Student: The target is antibiotic biosynthesis monooxygenase from Methanoculleus bourgensis.

Target sequence: MAEREPVYTTGIWLVNPGREEEFIAAWKEFAEWTSRLGGGSLEVLLLQDAEQPQRFVSVGPWKDVPAIRAWRSTPEFGAFMQRAKELCTGIHPAIMKPVVRIGERS

Starting binder: SPERRARIRRRREAVDRARELTRAGLMGSPVAPAALYDVVDEFGEGAWDAMRAWIKNDPAAFLRALDELEKRIGD

Modelled complex:
Amino acid sequence: MAEREPVYTTGIWLVNPGREEEFIAAWKEFAEWTSRLGGGSLEVLLLQDAEQPQRFVSVGPWKDVPAIRAWRSTPEFGAFMQRAKELCTGIHPAIMKPVVRIGERS
Amino acid sequence: SPERRARIRRRREAVDRARELTRAGLMGSPVAPAALYDVVDEFGEGAWDAMRAWIKNDPAAFLRALDELEKRIGD
């Protein structure tokens, strides 16, 4: 696996109506923990659908698939996911590769 | 082909591990999500019934979803 091409974890999270703030808080805490593992330079997003507030999309970059698998093997990932299933009616994760990138990042 | 056989092997391993953990009563444990995500990685949208069953804490439905995926390991 070449380090030149990052991969991304994505997720669609369908949250129980009325529990969105709990989900945002839990996701944020876990993302902050995750960021400390990656040195704090990684940008991750949790996006909320403007028309369907219970629907969220997450996007996060990773150097390669083995890094994703190591992350998913942590007790912290497991604990977050057990919490997420209490808050969600649907979770649809994927691993994706960027195929188009427009713009510059410094 | 070697690539197809490798894919079948990974799918088999993912299904078997998820089934094993579930039969051991470990669906609610911190290690279960990794096994679930291995199934999702190998089957994509085909694994959504398994995810739904896991969210509902329904081991019987989860095992049935894995049985359906097993029928499609070679697809």
């Amino acid at each position: 696996m070449a380090e030149r091409e990052p991969v991304y974890t994505t997720g669609i999270w369908l949250v129980n109506p009325g529990r969105e703030e709990e989900f945002i808080a839990a996701w944020k805490e876990f993302a902050e923990w995750t960021s400390r593992l990656g040195g704090g330079s990684l940008e991750v997003l949790l996006l909320q659908d403007a028309e369907q507030p219970q629907r969220f999309v997450s996007v996060g970059p990773w150097k390669d698939v083995p890094a994703i698998r190591a992350w998913r093997s942590t007790p912290e990932f497991g604990a977050f996911m057990q919490r997420a299933k209490e808050l969600c009616t649907g979770i649809h994760p994927a691993i994706m590769k960027p195929v188009v990138r427009i713009g510059e990042r410094s | 082909s070697p690539e197809r056989r490798a894919r079948i092997r990974r799918r088999r391993e993912a299904v078997d591990r998820a089934r094993e953990l579930t039969r051991a009563g470990l669906m609610g444990s911190p290690v279960a999500p990794a096994a679930l995500y291995d199934v999702v990685d190998e089957f994509g949208e085909g694994a959504w019934d398994a995810m739904r069953a896991w969210i509902k804490n329904d081991p019987a439905a989860f095992l049935r979803a894995l049985d359906e995926l097993e029928k499609r390991i070679g697809d």

All structures and effects on binding here are a model's predictions, with no experiment behind them.

What does Met27Phe + Asp38Ile + Met51Arg do to the binder?

Tutor: It makes a much poorer predicted binder, with no reliable placement on the target. In the starting design, our reference, loop residue Met27 hydrogen-bonds through its backbone to target Gln82, Asp38 in helix 2 forms a salt bridge with target Arg69, and Met51 in helix 3 rests on target Ile91 and Pro93. Putting a charge on that nonpolar patch may be costly, but the mutations cannot be separated.

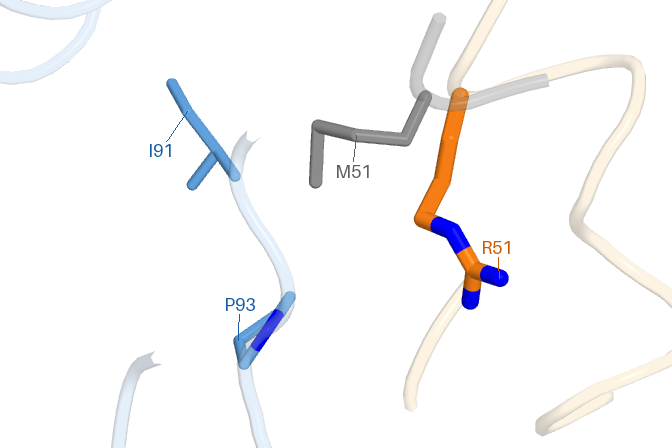
Met51Arg beside target Ile91 and Pro93, with the old side chain gray, the new one orange and target residues blue. The close-ups each come from a single predicted structure, whose polar contacts are dashed; the text goes by what most predictions agree on, which may be fewer bonds.

Student: What about Pro33Leu + Asp38Leu?

Tutor: Predicted binding is about the same, so the reference stays. In helix 2, Leu33 keeps proline's contacts with target Phe77 and Met81 but loses Gly78, while Leu38 lies against target Arg69 without a salt bridge. Binder Met27 and Ser29 lose their backbone hydrogen bonds to target Gln82, and Trp54 gains one to target Lys85. The Asp38 salt bridge seems dispensable here.

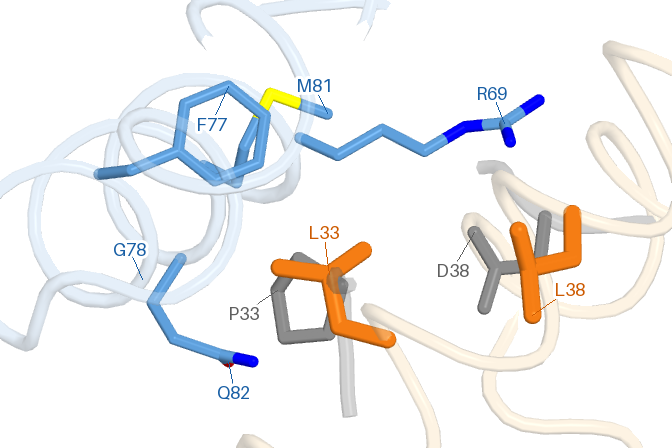
Pro33Leu + Asp38Leu with target Arg69, Phe77, Gly78 and Met81.

Student: And Met51Arg + Ile55Ser?

Tutor: This is a far poorer predicted binder, and its position is uncertain. Met51 and its helix 3 neighbor Ile55 together cover a target strand, Ile55 lying along Thr89, Gly90 and Ile91. A charged residue and a small polar one probably cannot replace that hydrophobic cover.

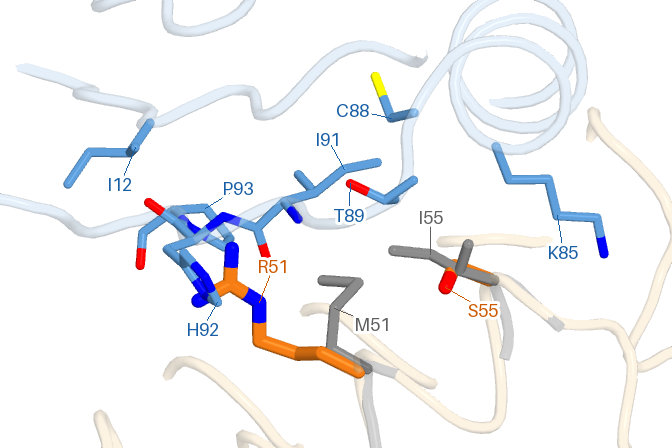
Met51Arg + Ile55Ser, laid onto the reference pose, near target Thr89, Ile91 and Pro93.

Student: How does Pro30Asp + Trp48Asp fare?

Tutor: It is a better predicted binder and becomes the reference. Loop residue Pro30 only grazes target Pro75 and Gly78, whereas Asp30 settles against Gly78 and Ala79, whose small size may allow a close approach. In helix 3, Asp48 gives up most of tryptophan's contact with target His92, so that contact appears unnecessary. Either mutation could supply the gain.

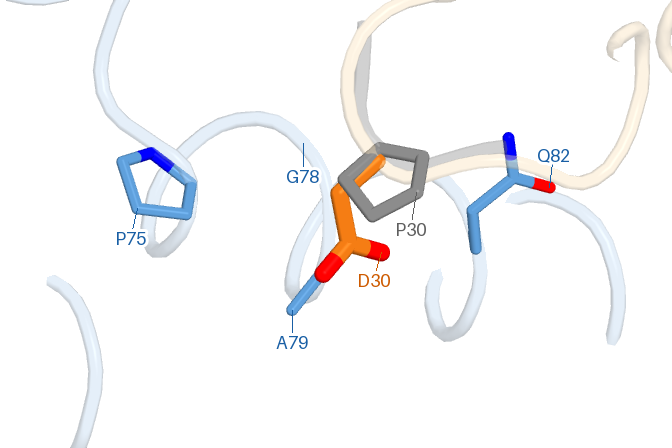
Pro30Asp beside target Pro75, Gly78 and Ala79.

Student: What follows from Asp41Ser + Ile55Arg?

Tutor: A much poorer predicted binder, which the model cannot place with confidence. Ser41, in helix 2, lacks the charge for aspartate's salt bridge with target Arg72, and Arg55 brings a charge to where isoleucine meets target Ile91. Both could hurt.

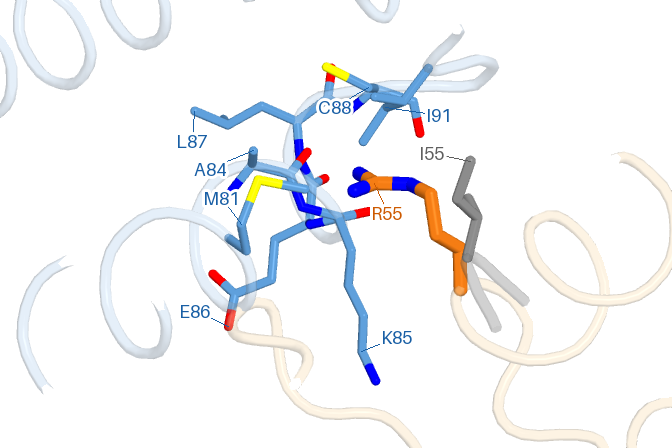
Ile55Arg, laid onto the reference pose, near target Met81, Lys85 and Ile91.

Student: What happens with Met27Asp + Gly28Gln + Ile55Trp?

Tutor: The variant is a far poorer predicted binder. Trp55 spreads onto target Met81, Ala84, Lys85 and Cys88 and hydrogen-bonds to the Thr89 backbone. However, loop residues Asp27 and Gln28 lose touch with target Gln82, and binder Val40 leaves target Pro93. A broader contact at one spot may come at the expense of the fit elsewhere.

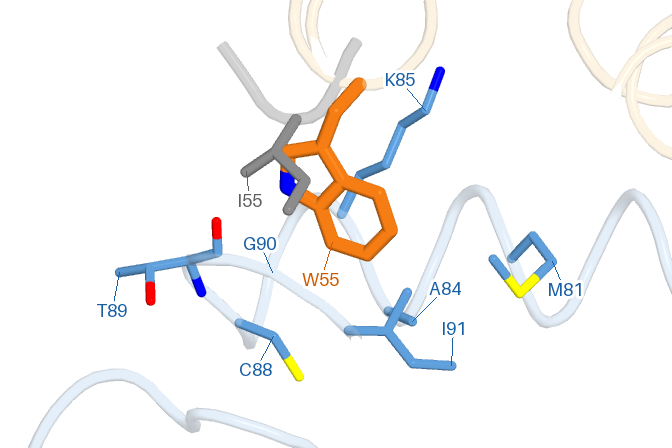
Ile55Trp among target Met81, Lys85, Thr89 and Ile91.

Student: And Trp54Tyr + Ile55Met?

Tutor: That pair gives a poorer predicted binder. Trp54, in helix 3, lies against target Met81 and Lys85; tyrosine keeps Lys85 and hydrogen-bonds to Gln82 but loses Met81. Met55 keeps target Ile91 while shifting from Thr89 and Gly90 toward Lys85 and Cys88. Binder Met27 also loses its bond to Gln82, so the new hydrogen bond may be a poor trade.

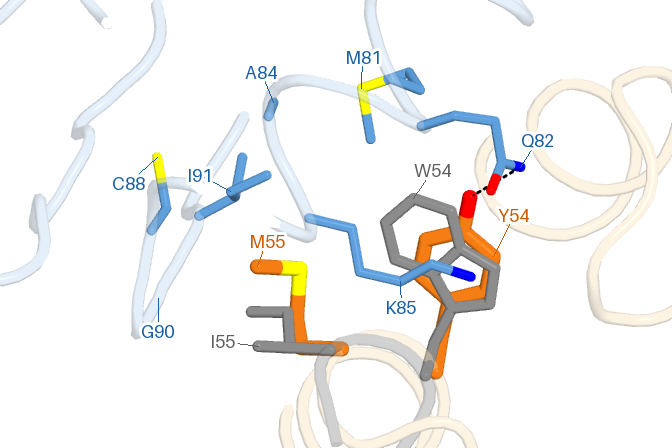
Trp54Tyr + Ile55Met with target Met81, Gln82, Lys85 and Ile91.

Student: What about Gly28Ser + Ala32Phe?

Tutor: This one is a better predicted binder, and both mutations enter the reference. Ser28, in the loop, and Phe32, in helix 2, only brush target Gln82, like the residues they replace. Ser28 also skims target Lys85, while binder Asn57 loses its packing there. The contacts do not explain the gain.

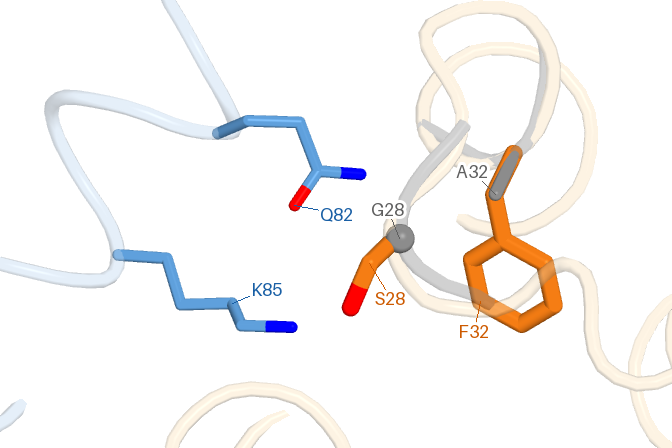
Gly28Ser + Ala32Phe near target Gln82 and Lys85.

Student: How about Ser28Thr + Asp41Ser?

Tutor: The result is a much poorer predicted binder. Thr28 makes the same faint contacts as serine. Asp41, though, pairs with target Arg69 and Arg72 in this reference, and neutral Ser41 hardly reaches Arg72. Losing those salt bridges is the likelier cause.

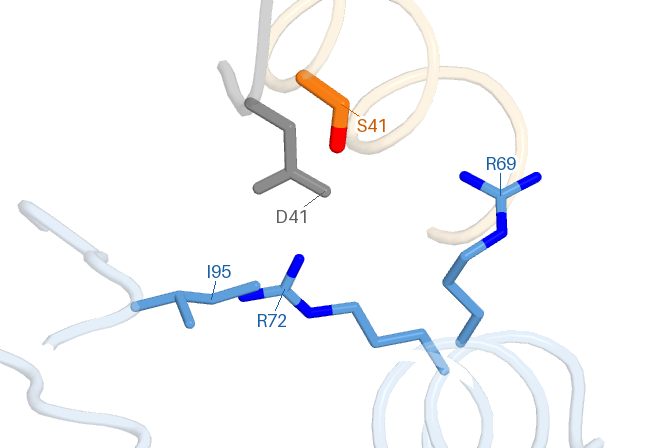
Asp41Ser facing target Arg69 and Arg72.

Student: What does Ser28Ala + Ala34Ile + Met51Trp do?

Tutor: It yields a poorer predicted binder. Ala28 stays peripheral, Ile34 in helix 2 gains contact with target Ser73, and Trp51 adds target Met81 and a hydrogen bond to the Ile91 backbone. Meanwhile binder Asp30, Pro33 and Asp38 lose target Gly78, Phe77 and Arg69, respectively. The added bulk may nudge the binder out of its seat.

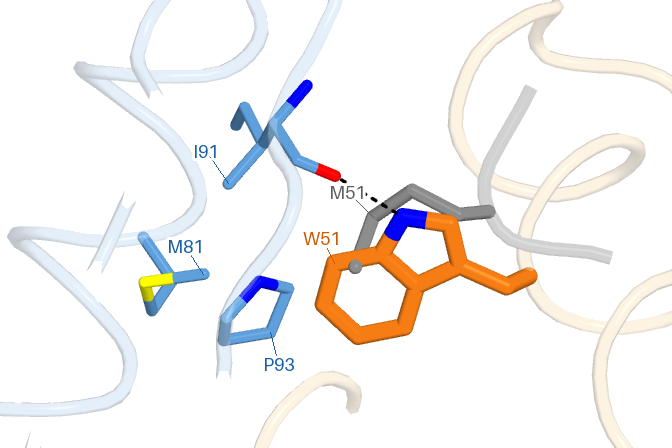
Met51Trp with target Met81, Ile91 and Pro93.

Student: And Pro33Asp + Val40Phe?

Tutor: Here the predicted binder is far poorer. Pro33 nestles against target Phe77, Gly78, Met81 and Gln82, a surface that Asp33 scarcely engages. Phe40, in helix 2, meets target Pro93 just as valine does. Binder Asp48 gains a hydrogen bond to target His92, but the loop's bonds to Gln82 vanish. A carboxylate probably suits the Phe77 and Met81 patch badly.

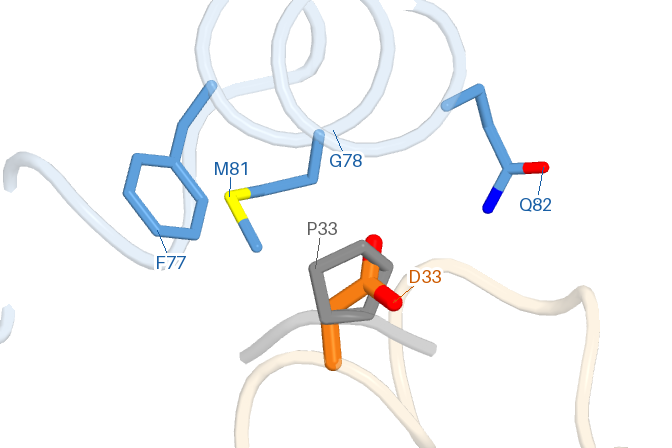
Pro33Asp beside target Phe77, Gly78, Met81 and Gln82.

Student: What comes of Ser29His + Met51Glu + Ile55Glu?

Tutor: Again, a much poorer predicted binder. His29 preserves the loop's backbone hydrogen bond to target Gln82. Glu51 loses target Ile91 and only grazes Pro93, while Glu55 exchanges its packing for a hydrogen bond to the Ile91 backbone. That bond is unlikely to repay the lost hydrophobic contact.

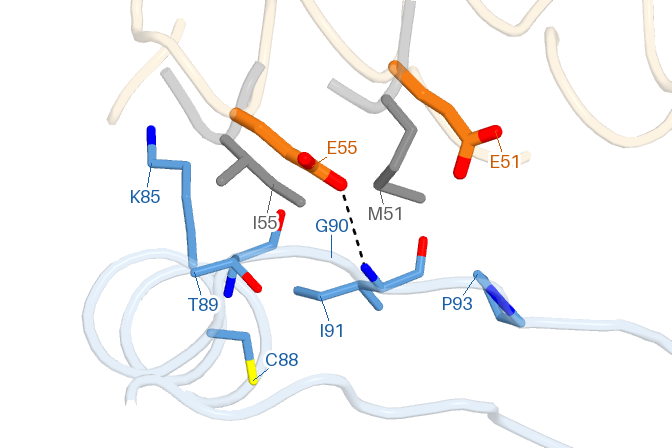
Met51Glu + Ile55Glu along target Thr89, Gly90, Ile91 and Pro93.

Student: How does Ser28Gln + Ala34Tyr + Trp54Ser fare?

Tutor: It is a far poorer predicted binder, without a dependable docking position. Ser28 makes only light contact, but Ala34 sits near target Arg72, Ser73 and Phe77, where tyrosine may not fit. Ser54 also removes the ring that covers target Met81 and Lys85.

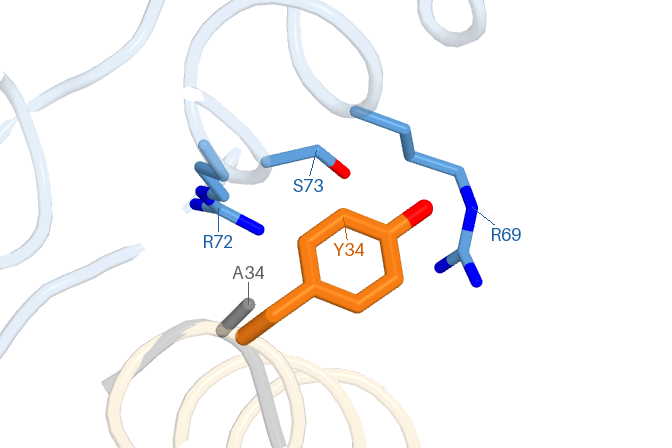
Ala34Tyr, laid onto the reference pose, near target Arg69, Arg72 and Ser73.

Student: And Arg4Ala + Ser29Ala + Asp48Arg?

Tutor: This too is a much poorer predicted binder with an unresolved placement. Arg4, in helix 1, has no lasting target contact, Ser29 binds target Gln82 through backbone that alanine also has, and Asp48 only skims target His92. Those contacts leave so large a drop unexplained.

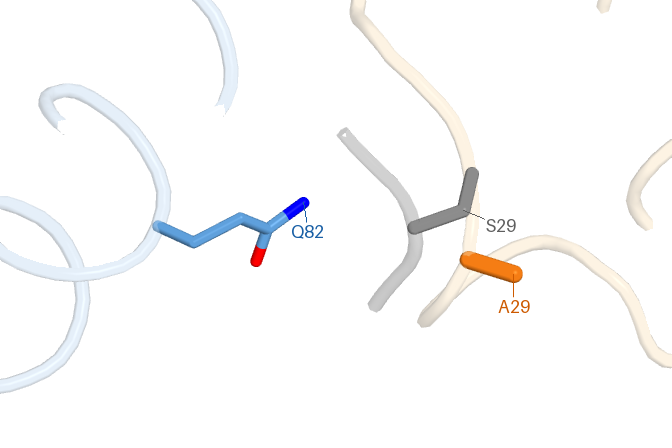
Ser29Ala, laid onto the reference pose, beside target Gln82.

Student: What about Met27Leu + Asp30Leu + Ile55Leu?

Tutor: They make a far poorer predicted binder. Leu27 loses the bond to target Gln82, Leu30 leaves target Gly78 and Ala79, and Leu55 keeps target Ile91 but swaps Thr89 and Gly90 for Met81. Binder Met51 and Asp41 also lose target Ile91 and Arg69, respectively. Shape seems to matter as well as hydrophobicity.

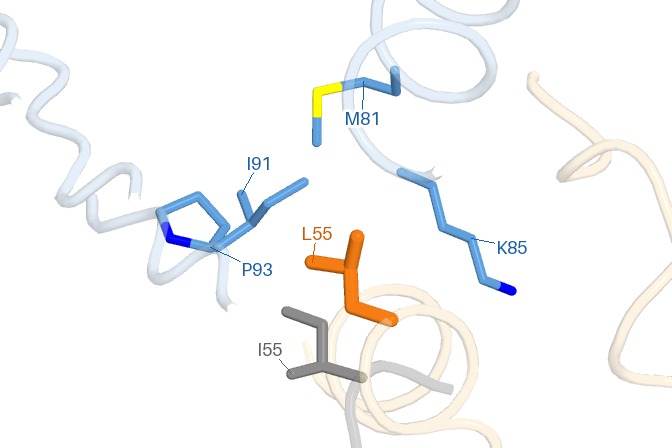
Ile55Leu, with the old binder laid onto the new pose, near target Met81 and Ile91.

Student: What does Asp38Tyr + Met51Ile give?

Tutor: A poorer predicted binder. Ile51 retains target Ile91 and Pro93, whereas Tyr38 loses the salt bridge and all stable target contact. The earlier Leu38 stays against target Arg69 in a variant that holds level, so some contact there may matter more than charge. Branched Ile51 could also fit less well.

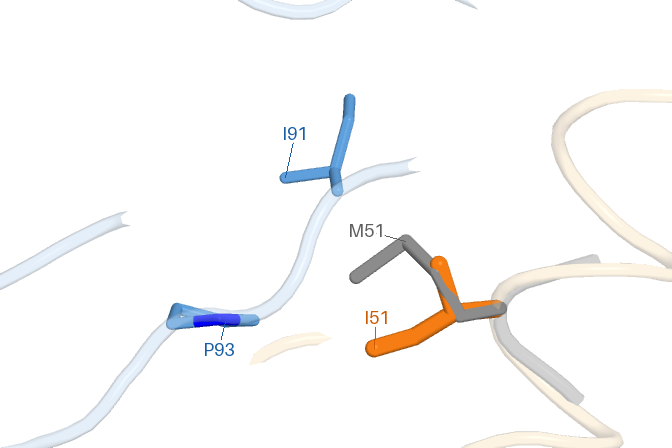
Met51Ile against target Ile91 and Pro93.

Student: And Asp30Thr + Ala50Gly + Trp54Phe?

Tutor: This variant is a better predicted binder and takes over as the reference. Thr30 keeps target Gly78 and Ala79, and position 50, in helix 3, stays clear of the target. Phe54 holds target Met81 and Lys85 and adds Gln82. Unlike the earlier tyrosine, it has no hydroxyl and keeps Met81, which may help, though no mutation is isolated.

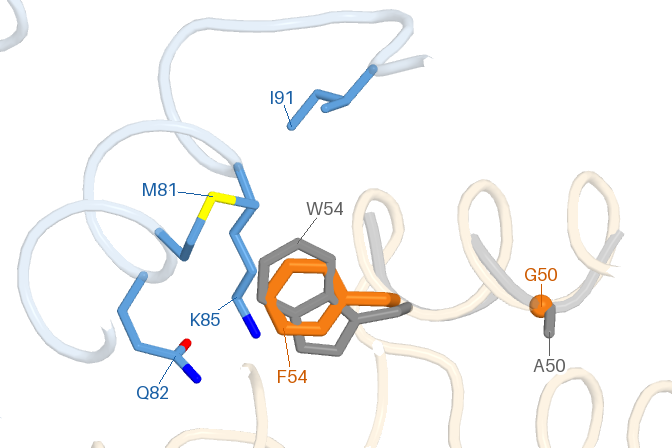
Ala50Gly + Trp54Phe with target Met81, Gln82 and Lys85.

Student: What happens with Thr30Lys + Asp48Arg?

Tutor: It is a much poorer predicted binder, lacking a trustworthy pose. Long lysine may not fit where Thr30 meets target Gly78 and Ala79. Arg48, replacing an aspartate at the interface's edge, now features in another large drop, so positive charge may be unwelcome near a site bearing arginines and a lysine.

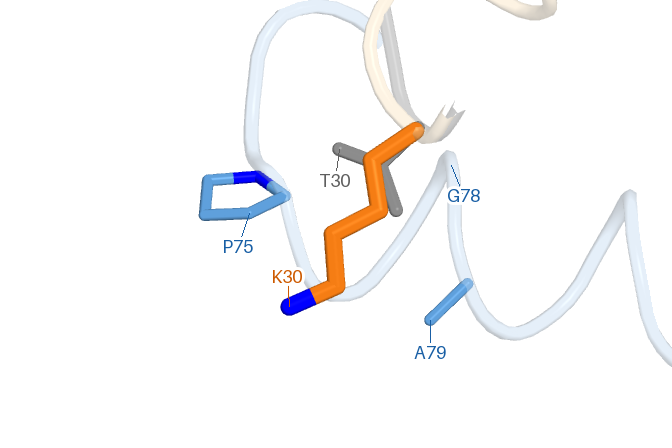
Thr30Lys, laid onto the reference pose, near target Pro75, Gly78 and Ala79.

Student: Which design is best overall?

Tutor: The current reference, a far better predicted binder than the start, with a confidently modelled interface. It carries Gly28Ser + Pro30Thr + Ala32Phe + Trp48Asp + Ala50Gly + Trp54Phe.

Final binder: SPERRARIRRRREAVDRARELTRAGLMSSTVFPAALYDVVDEFGEGADDGMRAFIKNDPAAFLRALDELEKRIGD

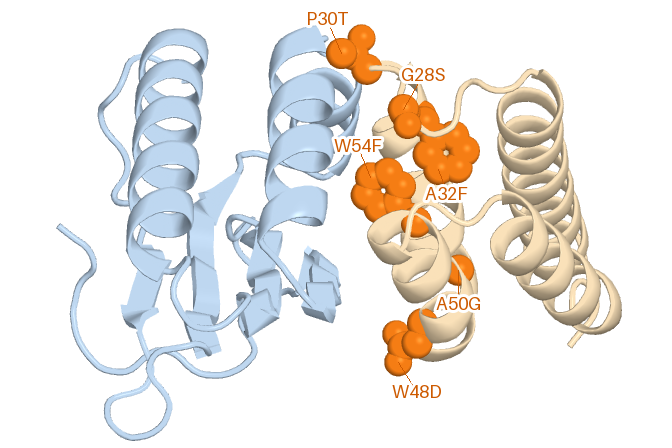
The final complex, with the target pale blue, the binder pale orange and side chains that differ from the start as orange spheres.

Student: So what does this target want from a binder?

Tutor: The predictions favor a closely fitted nonpolar center. Binder Pro33, Tyr37 and Phe54 cover the target helix around Phe77 and Met81, while Val40, Met51 and Ile55 cover the strand from Thr89 to Pro93. Tyr37, never mutated, spans both.

Around that center, they favor an acidic residue at binder position 41 facing target Arg69 and Arg72, with Asp38 in support, and a compact polar residue at 30 against target Gly78 and Ala79. The backbones of binder Met27 and Ser29 hydrogen-bond to target Gln82, and binder Asn57 bonds to target Lys85.

They disfavor charge at binder positions 33, 51 and 55, extra bulk at 34, 51 and 55, serine at 41 or 54, and positive residues at 30 and 48. Since the mutations always come in combination, each of these preferences remains an inference.